Target, 5-formyltetrahydrofolate cyclo-ligase from Weissella ceti: MKTKAEIRENGLTYYANQTSEERATLMQFVVRQVTATNVWQNAEHIALTLSQSNELPTELLIQTALLQKKKVYLPRVAPNHQLKFIQIDETTQYEKHRFGMLEPIGDVLIDVTELDLIMVPGIAFSEQGDRVGFGGGYYDRFLAEHKEISTMGIAATELITVAPNWHVEPFDVSVDTIVRIGERHA

Starting design, a 67-residue minibinder: MKFFKLDKERRIYLSKIREKYKGSSKSSIKKALQKAGDEYLSSGSKEEKKKYSQKVILLIYILNEVE

The site was a largely helical surface of the target, with nonpolar M27, V31, L60 and L67 set among polar and charged residues such as E21, Q28, R32, E59 and Q63. Binder helices 2 and 3 covered most of it, while the N-terminal loop and helix 1 reached toward target L67 and Q68. All structures and binding changes described here were computed, not measured. Each variant was compared with its parent, the best design up to that point.

The first variant carried D38M in helix 2, where the aspartate only grazed target S20, E21 and A24. The predicted effect on binding was strongly favorable, and the variant became the parent. M38 rested against target E21, and binder Q34 gained a hydrogen bond to target Q28, although binder M1 and K5 lost contacts. Methionine probably helped by removing a negative charge near a glutamate and offering a flexible, nonpolar chain to lie along it.

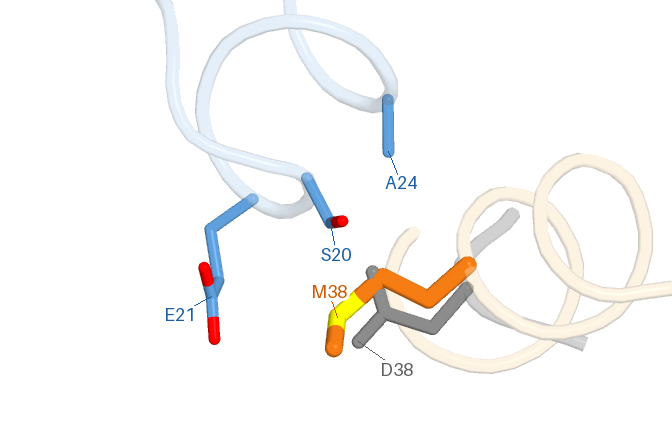
D38M beside target S20, E21 and A24, with the old side chain in gray, the new one in orange and target residues in blue. Only one of the repeated predictions is pictured each time, with dashes for its possible hydrogen bonds; the discussion ignores those that don't recur across predictions.

In the parent for F3L+R10K+Y40V+L41E, binder F3 touched target T35 and Q41, and R10 touched target L67 and formed a salt bridge with E90. Binder Y40 lay against target M27 and L60 and hydrogen-bonded to E59, while L41 met target R23, A24 and M27. The variant was predicted to perform far worse than the parent. L3 had no stable contact, K10 kept only target L67, and V40 kept only target M27. New salt bridges, from binder E41 to target R23 and binder K49 to target E59, apparently did not compensate, though no single mutation could be blamed.

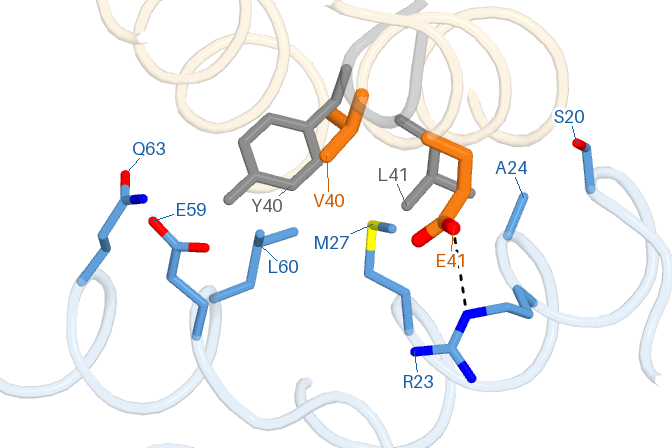
L41E and Y40V with target S20, R23, A24, M27, E59, L60 and Q63.

Q54D changed a helix 3 glutamine that had no stable contact with the target. The modelled grip loosened. D54 came only marginally near target L67, binder R10 lost its contact with that leucine, and binder Y61 gained a hydrogen bond to target Q68. A carboxylate is a poor neighbor for leucine, but these small shifts did not clearly explain the result.

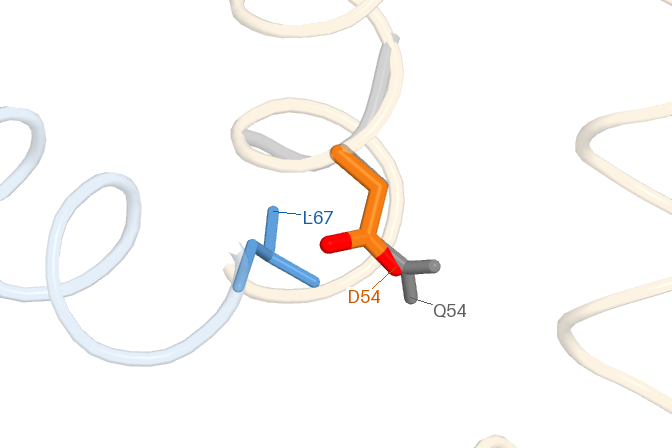
Q54D near target L67.

L33I replaced a helix 2 leucine that rested against target Q28. The computed verdict was favorable, and the mutation was carried forward. I33 kept the same partner. Elsewhere, binder F3 gained contact with target L67 and binder Q34 with target A24, while binder E67 lost its salt bridge to target R32. Isoleucine branches closer to the backbone than leucine, so the gain may have come from a subtle reseating of the helix.

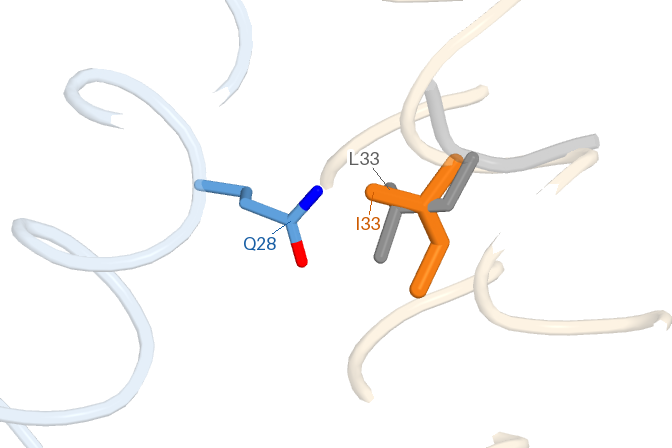
L33I beside target Q28.

M38F put an aromatic ring in place of the methionine lying against target E21. The variant was predicted to bind less well than the parent. F38 touched target S20 as well as E21, so wider contact was not enough. A rigid ring probably adapted less well than methionine to this polar surface.

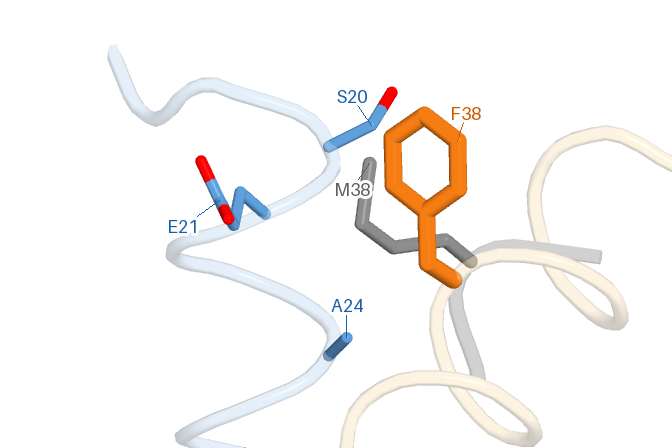
M38F with target S20, E21 and A24.

M38D exchanged the same methionine, and its contact with target E21, for the original aspartate. The predicted hold on the target weakened sharply. D38 again only skimmed target S20, E21 and A24, and binder Q34 lost contact with A24. The order at this position was therefore methionine, phenylalanine, aspartate, consistent with a preference for a pliable, uncharged side chain beside the target glutamate.

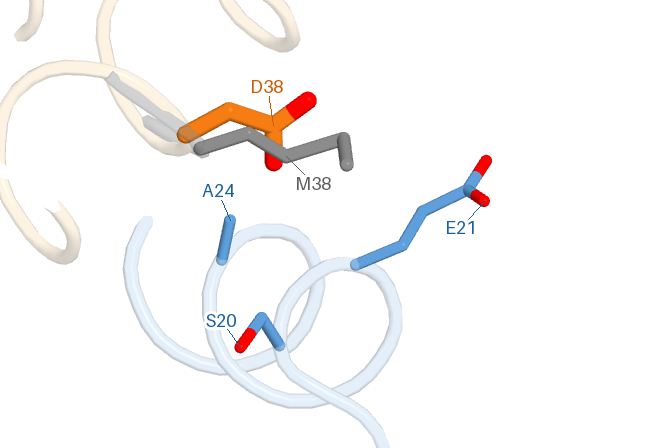
M38D with target S20, E21 and A24.

S53L replaced a helix 3 serine that hydrogen-bonded to target Q63. For binding, the prediction was strongly unfavorable. L53 lost that bond and pressed against target E59 and L60. Binder I57 also reached target L60 and binder E67 regained its salt bridge, but binder Y40 lost target L60 and F3 lost target L67. The larger side chain probably crowded a tight part of the interface and disturbed the neighboring tyrosine.

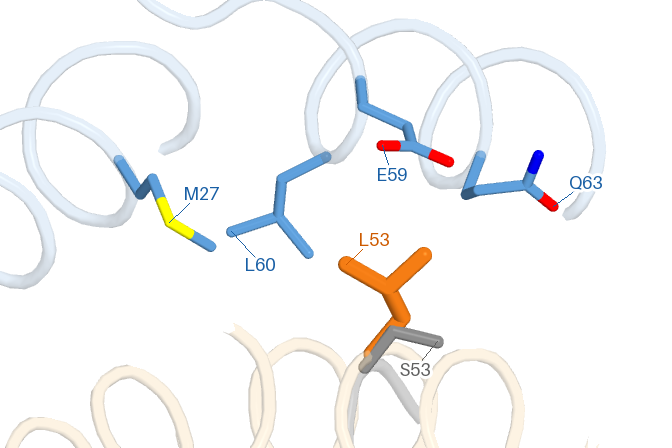
S53L among target M27, E59, L60 and Q63.

Q34S shortened a helix 2 glutamine that hydrogen-bonded to target T25, Q28 and the backbone of E21, and also touched A24. In the model, this variant performed worse than the parent. S34 retained only a faint contact with target Q28, and binder F3 lost target L67. Serine can form hydrogen bonds, but it was probably too short to reach the glutamine's partners.

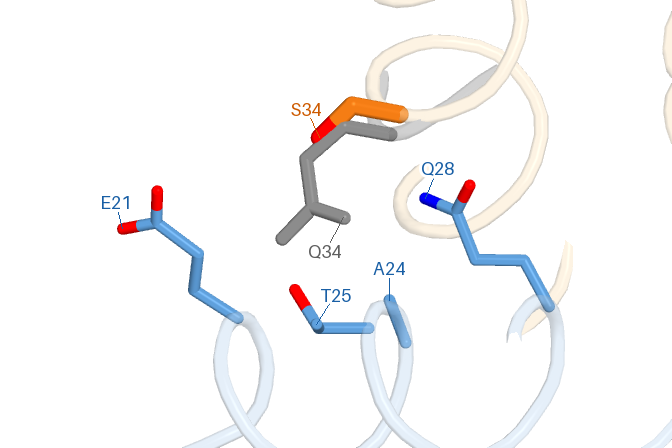
Q34S with target E21, A24, T25 and Q28.

K2F+R10M+V56T+I57K altered the loop, helix 1 and helix 3. Binder K2 had grazed target Q68, R10 had engaged target L67 and E90, V56 had rested on target L60, and I57 had met target Q63 and L67. Predicted binding was greatly weakened, and the variant could not be placed reliably on the target, so its contacts were unknown. A hydroxyl and a positive charge on the nonpolar face of helix 3 were plausible causes, but their effects could not be separated from those of the other mutations.

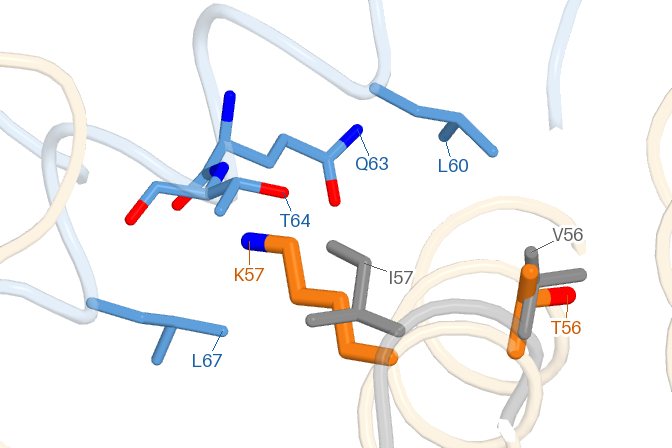
I57K and V56T, laid onto the parent's pose, with target L60, Q63, T64 and L67.

Q34E kept the shape of the glutamine that bonded to target T25, Q28 and the E21 backbone, but made it acidic. The computed verdict on binding was unfavorable. E34 lost those hydrogen bonds and placed its charge near target E21. Glutamate lacks the amide's hydrogen bond donor and was probably repelled as well. Together with Q34S, this suggested that the position needed both reach and a neutral amide.

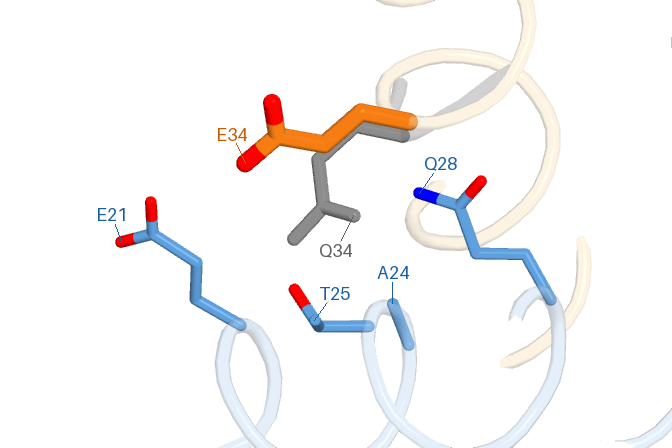
Q34E with target E21, A24, T25 and Q28.

Before G37D+L41R+S53A+E67Y, binder G37 sat just within reach of target A24 and M27, and L41 covered target S20, R23, A24 and M27. Binder S53 hydrogen-bonded to target Q63, and E67 grazed target R32. The variant was predicted to do far worse than the parent, and no dependable bound arrangement emerged. Aspartate may have fitted badly into the glycine's space, and arginine may have been repelled by target R23, but neither idea was tested alone.

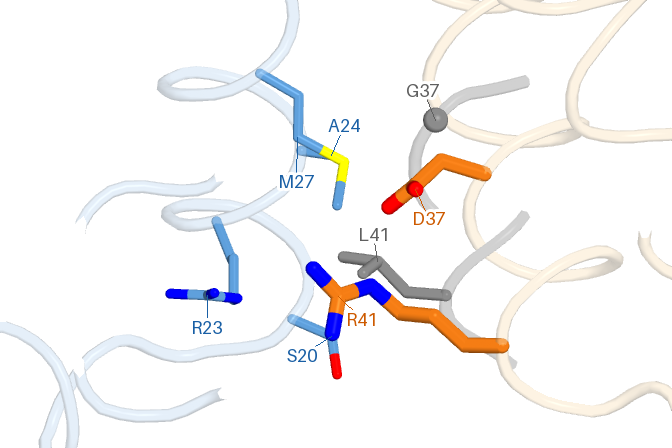
L41R and G37D with target S20, R23, A24 and M27.

K2R changed a loop lysine that lightly brushed target Q68. The modelled grip stayed about the same, and the parent was kept. R2 touched target Q41 and made a backbone hydrogen bond to target Q68. Such contacts at a presumably mobile chain end seemed to add little.

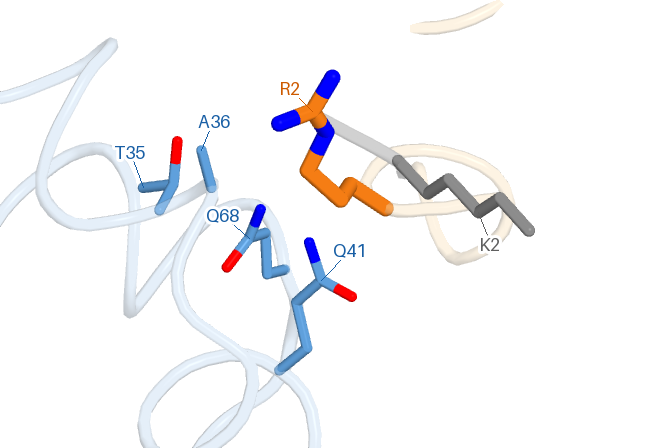
K2R with target T35, A36, Q41 and Q68.

K5L replaced another loop lysine, in marginal contact with target K69. The predicted effect on binding was neutral, and the mutation was not retained. L5 settled against target K69. Removing a positive charge beside a lysine could in principle help, but solvent probably screened the charges at this edge of the site.

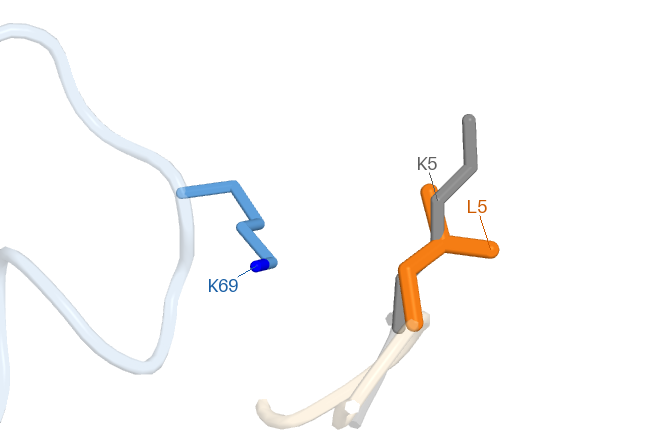
K5L beside target K69.

F4K+K30E+L41Q+Y61V combined mutations at and away from the interface. Binder F4 and Y61 had no stable target contacts, K30 lay near the like charge of target R32, and L41 covered target S20, R23, A24 and M27. The variant was predicted to outperform the parent and replaced it. E30 formed a salt bridge with target R32. Binder Q41 hydrogen-bonded to target S20, including its backbone, while still touching A24 and M27. K4 only brushed target Q68, and V61 had no stable partner.

Elsewhere in this variant, binder L6 gained target L67, while binder S53 lost its bond to target Q63, I57 lost target L67, and I60 lost target Q28. The charge reversal and the new hydrogen bonds were the likeliest sources of the gain, though none of the mutations was isolated.

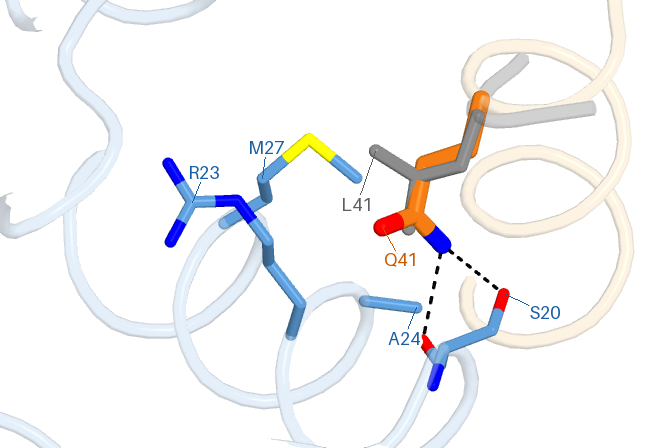
L41Q with target S20, R23, A24 and M27.

Q54D was then made in the new parent, where the glutamine still lacked a stable target contact. This time the computed hold on the target was essentially unchanged, and the parent stood. D54 again only approached target L67, which gained contact with binder I57 and lost it with binder L6. The cost of this mutation thus appeared to depend on the surrounding sequence, and it helped in neither parent.

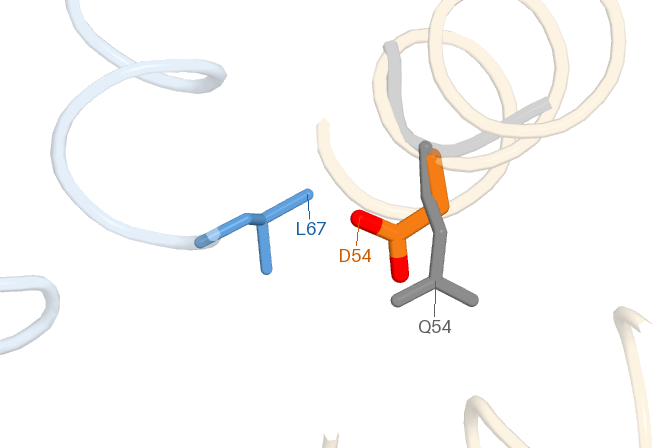
Q54D in the new parent, near target L67.

G37W placed a large side chain on helix 2, where glycine had only skimmed target A24 and M27. The binding prediction was unfavorable. W37 contacted target A24, M27 and L60, and binder Y40, V56 and I60 also gained contacts. However, binder E30 lost its salt bridge to target R32, I33 lost target Q28, and Q34 lost its bond to the target E21 backbone. The ring probably acted as a wedge, shifting helix 2 away from its established partners.

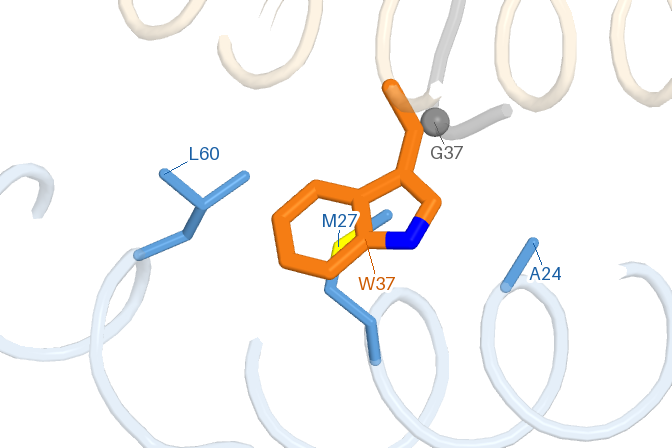
G37W against target A24, M27 and L60.

R10Q removed a helix 1 arginine that touched target L67 and formed a salt bridge with E90, but also lay near the positive K69. The variant was predicted to perform on par with the parent and was not adopted. Q10 only grazed target L67, while binder K5, Q41 and S53 gained interactions with target K69, A24 and Q63, respectively. Relief of repulsion and these adjustments may have offset the lost salt bridge.

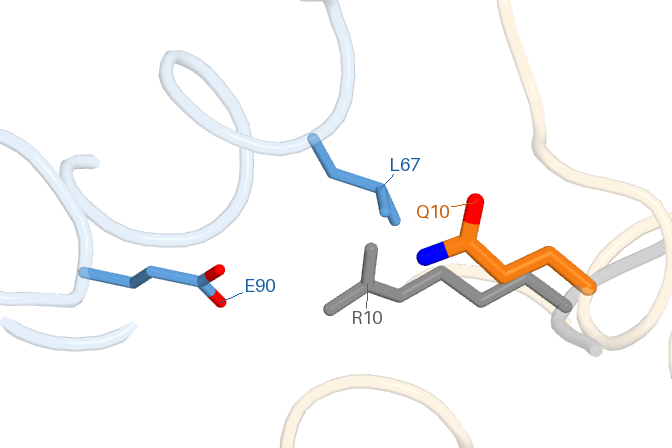
R10Q with target L67 and E90.

K2W replaced the loop lysine, which in this parent made a backbone hydrogen bond to target Q68. The expected grip was about as before, and the parent was retained. W2 lay against target L67 and Q68, and binder I57 regained target L67. Binder F3, however, lost both L67 and Q68, and binder M1 lost target T35. The tryptophan appeared mainly to take over the phenylalanine's place.

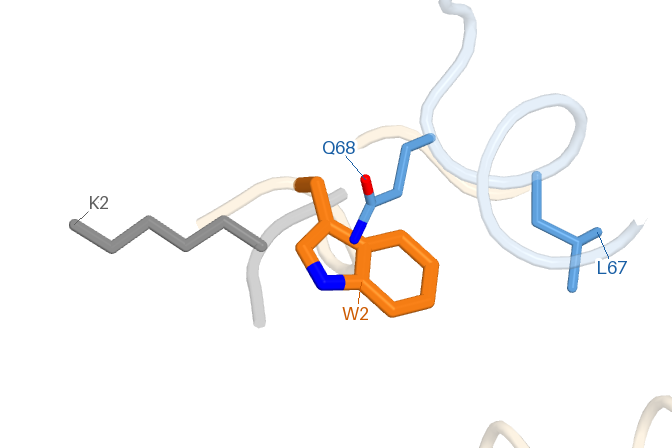
K2W against target L67 and Q68.

The best design overall was the starting sequence with F4K+K30E+L33I+D38M+L41Q+Y61V. It was predicted to bind far better than the start, with a confidently modelled interface.

Best design: MKFKKLDKERRIYLSKIREKYKGSSKSSIEKAIQKAGMEYQSSGSKEEKKKYSQKVILLIVILNEVE

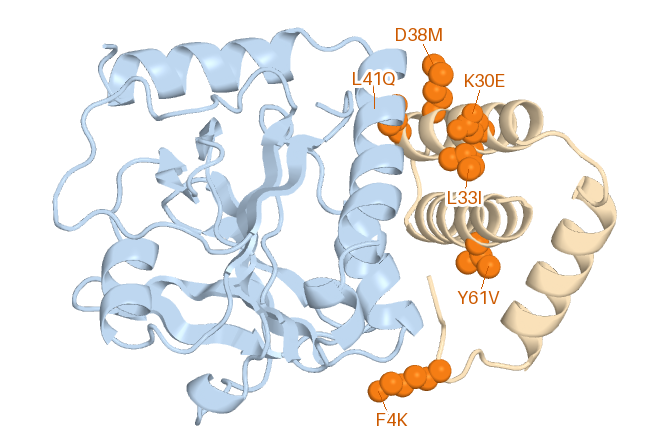
The whole final complex, with the target in pale blue, the binder in pale orange and the side chains that differ from the start as orange spheres.

Taken together, the predictions favored a binder whose helix 2 fitted closely along target S20 to R32. Single mutations supported a flexible, nonpolar methionine at binder position 38 beside target E21, a glutamine at 34 bonding to target T25, Q28 and the E21 backbone, isoleucine at 33 against target Q28, and glycine over tryptophan at 37. Glutamate at binder 30 opposite target R32 and glutamine at binder 41 beside target S20 were favored only as part of a group.

The preferred design also kept binder Y40 against target M27, E59 and L60, a small serine at binder 53, and nonpolar V56, I57 and I60 along target L60, Q63, T64, V31 and R32. Of these, only position 53 was varied alone. Single mutations at binder 2, 5 and 10 made little predicted difference. The models argued against acidic side chains near target E21, against shortening binder Q34, and against bulk at binder 37 or 53, where new contacts came at the expense of existing ones.